Engineer: The target is a DUF6974 domain-containing protein from Alphaproteobacteria, possibly just one domain of it, and the binder is a nanobody.

Target sequence: MSYNIFTFPSEAQMLLHIKLWEEHFPAMFEKLKEKGCTAYSYNQVWNSPGTFKTSVMYEYESPEAFKACQNVMKEFAAPLMGEIKATGAVIEASRNVIRHSARVS

Starting binder: EVQLVESGGGLVQTGGSLRLSCTASGSLLRFLYMGWYRQVPGTQYELVAGITGRGKIVYEDSVKGRFTISRDNAKNTLYLQMNSLKPEDTGMYYCAGQLIGSTTQSWGQGTQVTVSS

How does the starting design sit?

Analyst: It lies across two helical stretches of the target. Numbering runs sequentially along each chain, with no antibody scheme. On the first stretch, the binder's Leu47 and Val58 cover target residues from Ala12 to Lys19, while its Thr52 and Arg54 meet Glu23. The binder's Leu32 and Tyr33, in CDR1, bridge from target Leu20 to the second stretch, where Gln98 and Gln105 of CDR3 reach the region from Pro79 to Ala86. All structures and binding effects here are computed, not measured.

Engineer: Is L32S/G53L likely to reinforce the interaction?

Analyst: No, it is predicted to undermine it badly. The binder's Leu32 rests against target Leu20, His24 and Pro79, and its Gly53 just grazes Glu23. The candidate has no reliable pose. Serine may give up nonpolar contact, or leucine may crowd CDR2, but the two effects can't be separated.

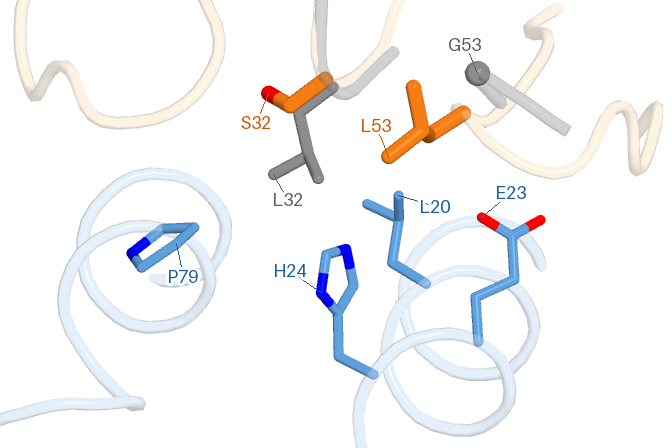
L32S/G53L is overlaid on the earlier pose near target Leu20, Glu23, His24 and Pro79, with old side chains gray, new ones orange and target residues blue. These views use one predicted model apiece and draw its polar contacts as dashes; the description keeps to bonds found in a majority of the models.

Engineer: If Y33F were built, would it beat the starting design?

Analyst: Probably not; it is expected to fall far short. The binder's Tyr33 lies against target Leu16, Leu20 and Glu83, and with phenylalanine no convincing placement emerges. Only the hydroxyl is removed, and it makes no hydrogen bond to the target here, so the contacts don't explain the loss.

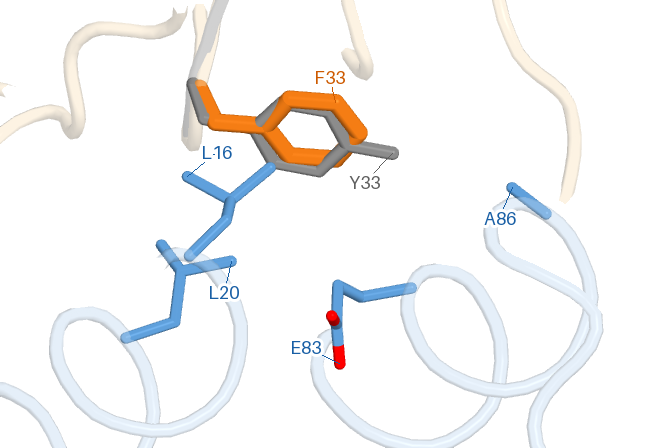
Y33F is overlaid on the earlier pose beside target Leu16, Leu20 and Glu83.

Engineer: How would R54E change engagement with the target?

Analyst: It weakens predicted engagement sharply. The binder's Arg54 leans on target Glu23, a positive side chain beside a negative one. Glutamate would put like charges together, which may be why the candidate finds no settled position.

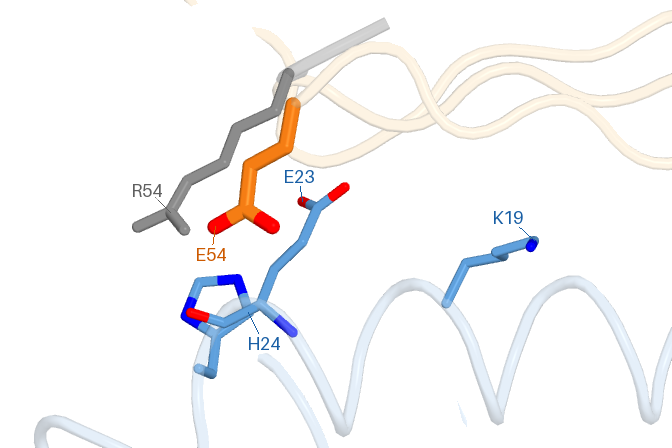
R54E is overlaid on the earlier pose near target Lys19, Glu23 and His24.

Engineer: Tighter or looser after Y33K?

Analyst: Much looser, as modelled, and the pose is uncertain. Lysine might seem a partner for target Glu83, but it also puts a charge beside Leu16 and Leu20. That greasy surface probably suits the binder's tyrosine ring better.

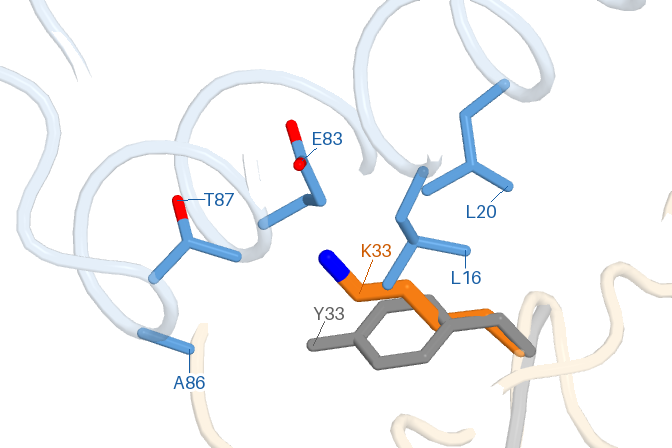
Y33K is overlaid on the earlier pose among target Leu16, Leu20 and Glu83.

Engineer: Does T52S reduce the binder's hold?

Analyst: Yes, the predicted hold drops steeply. The binder's Thr52 both touches target Leu20 and hydrogen-bonds to Glu23. Serine keeps a hydroxyl yet gives no dependable pose, suggesting that threonine's methyl helps with packing or with aiming that hydroxyl.

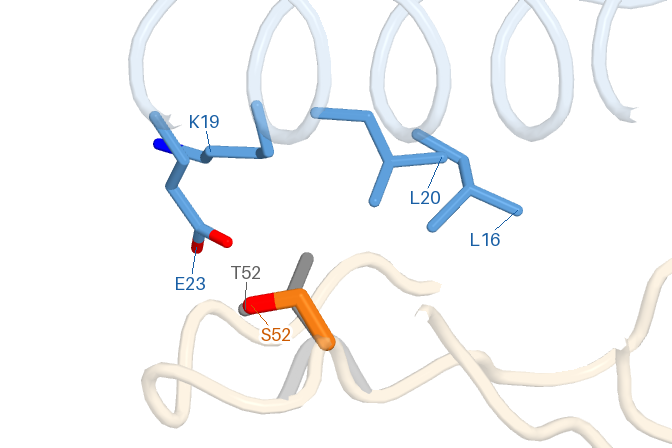
T52S is overlaid on the earlier pose next to target Leu20 and Glu23.

Engineer: Does Q98E/S102N favour or disfavour binding?

Analyst: It strongly disfavours binding in the prediction. The binder's Gln98 hydrogen-bonds to the backbone of target Pro79 and Glu83, while its Ser102 only brushes Ala78. The candidate can't be placed with confidence. Glutamate cannot donate those bonds and brings negative charge near Glu83, though the asparagine could share the blame.

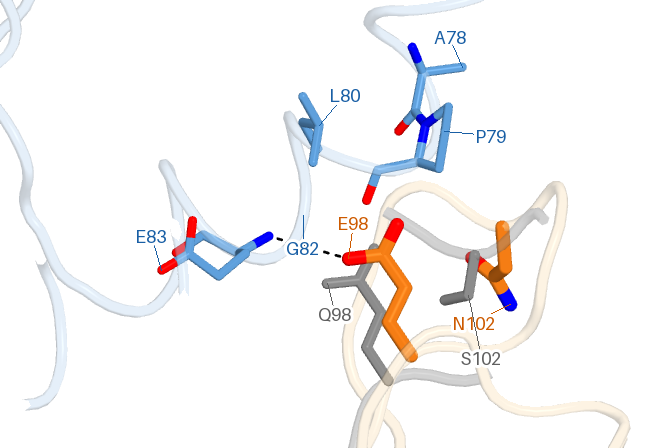
Q98E/S102N is shown with target Ala78, Pro79, Gly82 and Glu83.

Engineer: Is L32T likely to reinforce the interaction?

Analyst: No, it is expected to undermine it severely, leaving no trustworthy pose. Threonine is shorter and more polar than the binder's leucine, and probably cannot fill the space between target Leu20, His24 and Pro79. This also suggests that losing leucine could have been enough to sink L32S/G53L.

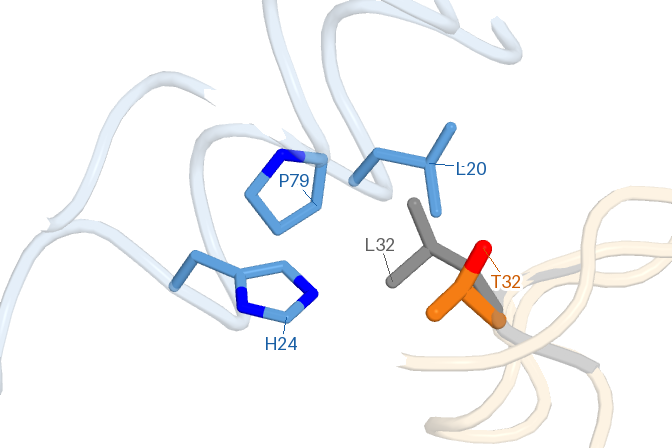
L32T is overlaid on the earlier pose by target Leu20, His24 and Pro79.

Engineer: Would V58I beat the best design so far?

Analyst: Probably not; it is predicted to trail far behind. The binder's Val58 nestles against target Leu15, Leu16 and Lys19. Isoleucine is just one carbon larger, yet no clear binding position results. The site may have no room to spare.

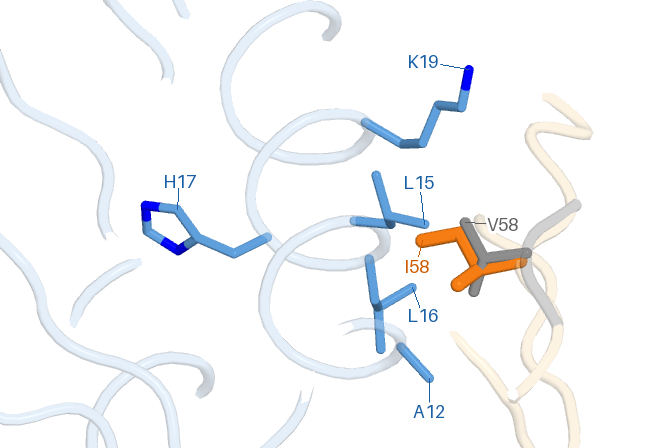
V58I is overlaid on the earlier pose against target Leu15, Leu16 and Lys19.

Engineer: What would T52L do to engagement?

Analyst: It greatly weakens modelled engagement, and the placement becomes unreliable. Leucine adds bulk by target Leu20 and cannot make the hydrogen bond to Glu23. Taken with the serine result, binder position 52 seems to need both threonine's shape and its hydroxyl.

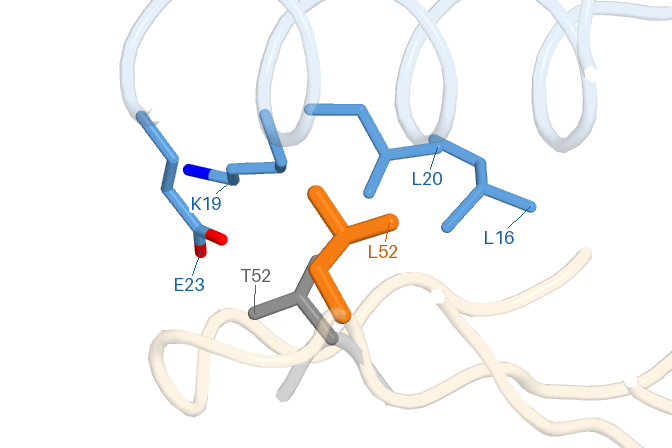
T52L is overlaid on the earlier pose near target Lys19, Leu20 and Glu23.

Engineer: Is binding tighter or looser with Y33N?

Analyst: Far looser, by prediction, with no firm pose. A small polar amide probably covers target Leu16 and Leu20 poorly. The starting design has now tolerated none of phenylalanine, lysine or asparagine in place of its Tyr33.

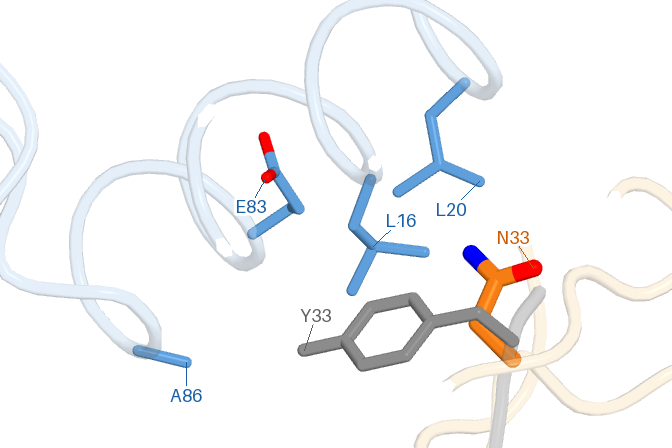
Y33N is overlaid on the earlier pose facing target Leu16, Leu20 and Glu83.

Engineer: Does R54N loosen the hold on the target?

Analyst: Yes, the computed hold is greatly reduced, and the pose is unresolved. Asparagine is neutral, so repulsion can't be the whole story at binder position 54. Arginine's reach and positive charge beside target Glu23 are probably what both replacements lack.

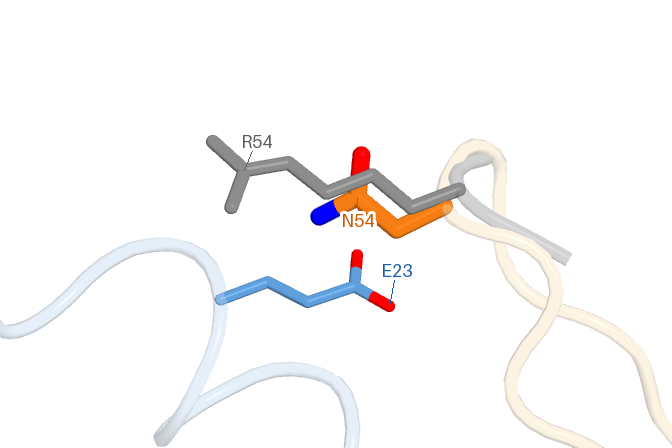
R54N is overlaid on the earlier pose beside target Glu23.

Engineer: Comment on whether T104S favours or disfavours binding.

Analyst: It does neither; predicted binding is about the same. This CDR3 position makes no lasting target contact as threonine or serine, so the methyl presumably matters little. The starting design remains the best so far.

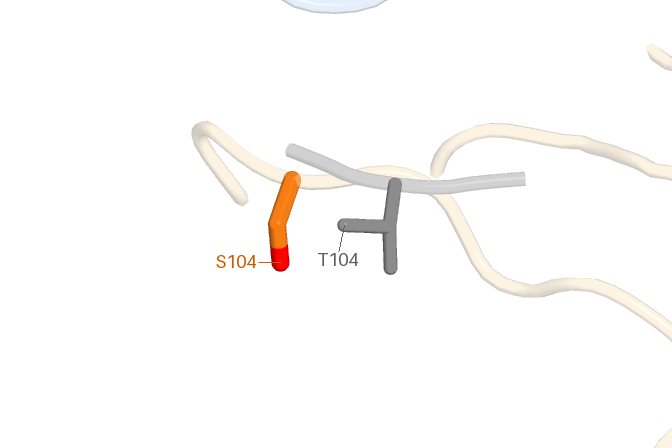
T104S is shown, with no target residue close enough to draw.

Engineer: Is K56S likely to reinforce the interaction?

Analyst: Yes, it is predicted to reinforce it. The binder's Lys56, in CDR2, sits against target Lys19, two positive charges together. Serine keeps that contact without the charge and adds a hydrogen bond to target Glu23. Both effects plausibly help. K56S is carried forward as the best design so far.

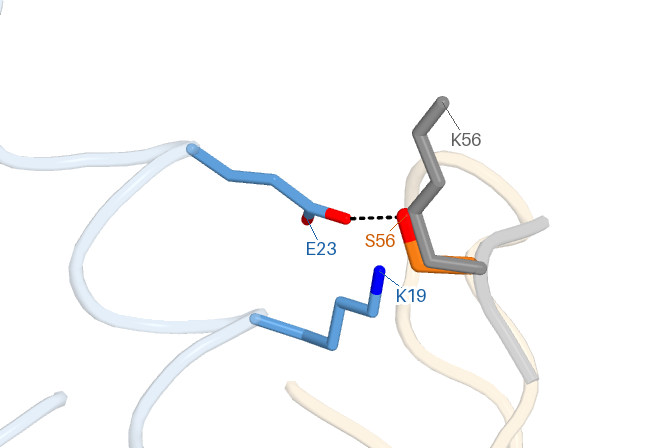
K56S is shown with target Lys19 and Glu23.

Engineer: If Q98G/Q105A were added, would that beat the best design so far?

Analyst: Most likely, yes, according to the prediction. In the K56S design, the binder's Gln98 hydrogen-bonds to the backbone of target Gly82 and Glu83, and its Gln105 touches Ala86. Gly98 gives up those bonds and only skims Pro79, while Ala105 settles against Gly82.

The pose also shifts. The binder's Tyr33 leaves target Leu16, meets Leu80 and hydrogen-bonds to the backbone of Pro79. Its framework Tyr37 gains a hydrogen bond to Glu83, while its Leu32 loses Leu20. Smaller CDR3 side chains may let the binder seat better on this helix, though neither mutation can be credited alone. Both are kept, along with K56S.

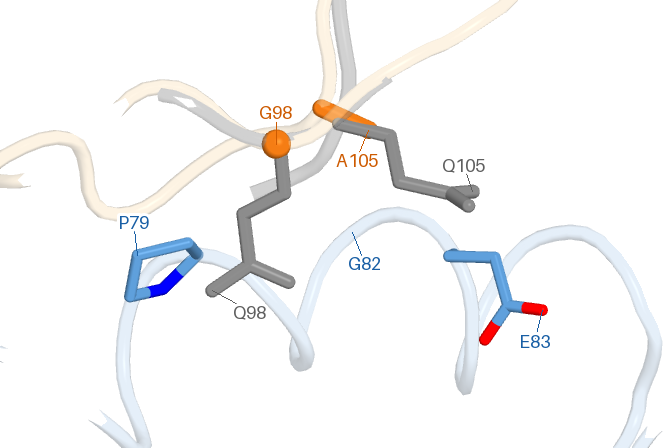
Q98G/Q105A is shown near target Pro79, Gly82 and Glu83, with the old binder laid onto the new pose.

Engineer: How would Y33L/G98S change engagement?

Analyst: It leaves predicted engagement roughly unchanged. The binder's Leu33 keeps target Leu80 and picks up Leu16 and His17, but loses tyrosine's contacts with Leu20 and Glu83 and its bond to the Pro79 backbone. The binder's Ser98 now makes a bond to that backbone and touches Leu80. Elsewhere, its Leu32 trades His24 for Leu20, and its Thr52 and Val58 gain Lys19 and Ala12 respectively.

Serine may be taking over tyrosine's bonding while leucine supplies nonpolar packing. Tyr33 is therefore replaceable in this setting, but the pair offers no advantage and is not kept.

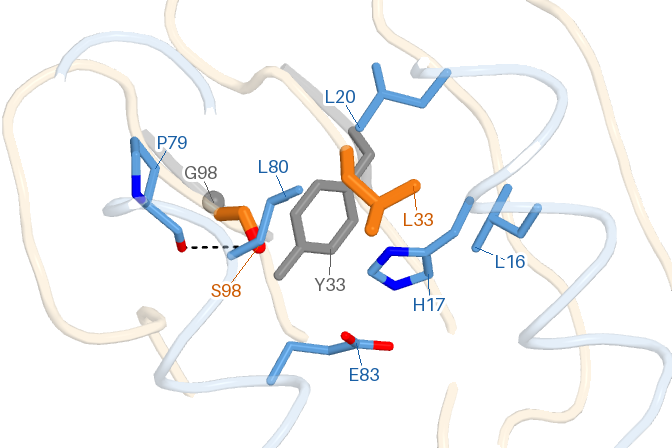
Y33L/G98S is shown among target Leu16, His17, Leu20, Pro79, Leu80 and Glu83.

Engineer: Tighter or looser after Y59M?

Analyst: Neither, really, as modelled. Tyrosine and methionine at this binder position both barely reach target Ala12, so there is probably little to gain or lose. Tyr59 stays.

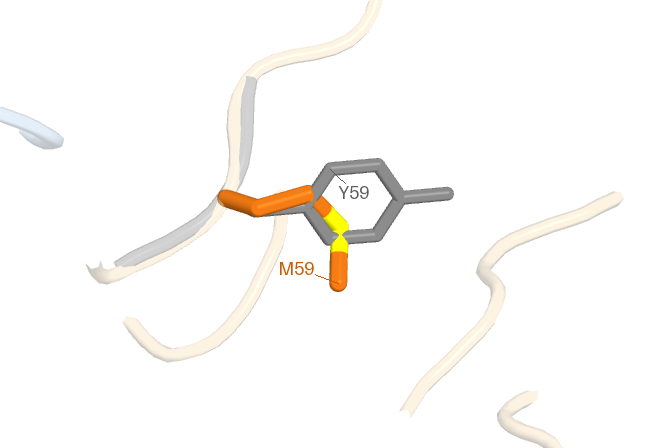
Y59M is shown, with no target residue near enough to appear.

Engineer: Does G98Q/A105I reduce the hold?

Analyst: Yes, the predicted hold is reduced. The binder's restored Gln98 only grazes target Pro79, Gly82 and Glu83, without its former hydrogen bonds, and Ile105 touches Ala86 instead of Gly82. The pose shifts, partly undoing the earlier rearrangement. The binder's Tyr33 returns to Leu16 and loses Leu80 and its Pro79 bond, its Tyr37 bonds to Gln13 instead of Glu83, and its Leu32 regains Leu20. This fits the idea that bulk in this pair of positions obstructs the better seating. Neither mutation is kept.

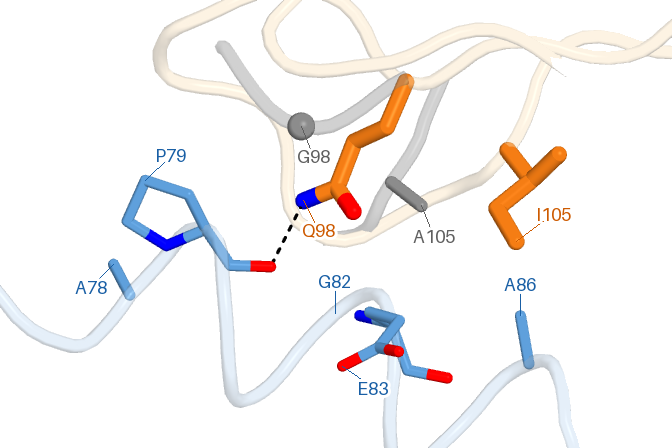
G98Q/A105I is shown with target Pro79, Gly82, Glu83 and Ala86.

Engineer: Which design comes out best overall?

Analyst: K56S/Q98G/Q105A. It is predicted to bind far better than the starting design, with moderate confidence in the modelled interface.

Its sequence is: EVQLVESGGGLVQTGGSLRLSCTASGSLLRFLYMGWYRQVPGTQYELVAGITGRGSIVYEDSVKGRFTISRDNAKNTLYLQMNSLKPEDTGMYYCAGGLIGSTTASWGQGTQVTVSS

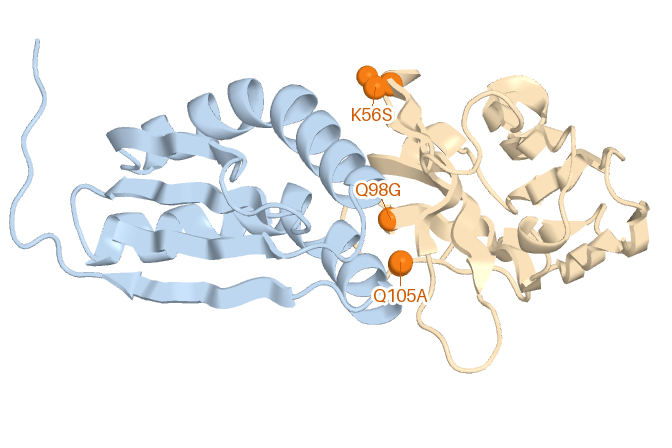
The whole final complex shows the target in pale blue, the binder in pale orange and the side chains changed from the start as orange spheres.

Engineer: What does this target want from a binder?

Analyst: The predictions favour surrounding target Glu23 with the binder's Thr52, Arg54 and a small, neutral hydrogen-bond donor such as Ser56. The nonpolar surface near target Leu16 suits the binder's Leu47 and a snug Val58. In CDR1, they favour Leu32 against target His24, Phe76 and Pro79, and Tyr33 across Leu20 and Leu80, although leucine at 33 does about as well when paired with Ser98. Small residues at binder positions 98 and 105 go with a pose in which the framework contributes, with Tyr37 bonding to target Glu83 and Gln44, Tyr45 and Trp107 covering Ala86 and Thr87 between them.

The predictions argue against positive charge facing target Lys19, negative charge facing Glu23 and possibly Glu83, and short polar replacements at binder positions 32 and 33. They also disfavour extra bulk at 52 or 58, or at 98 and 105 together.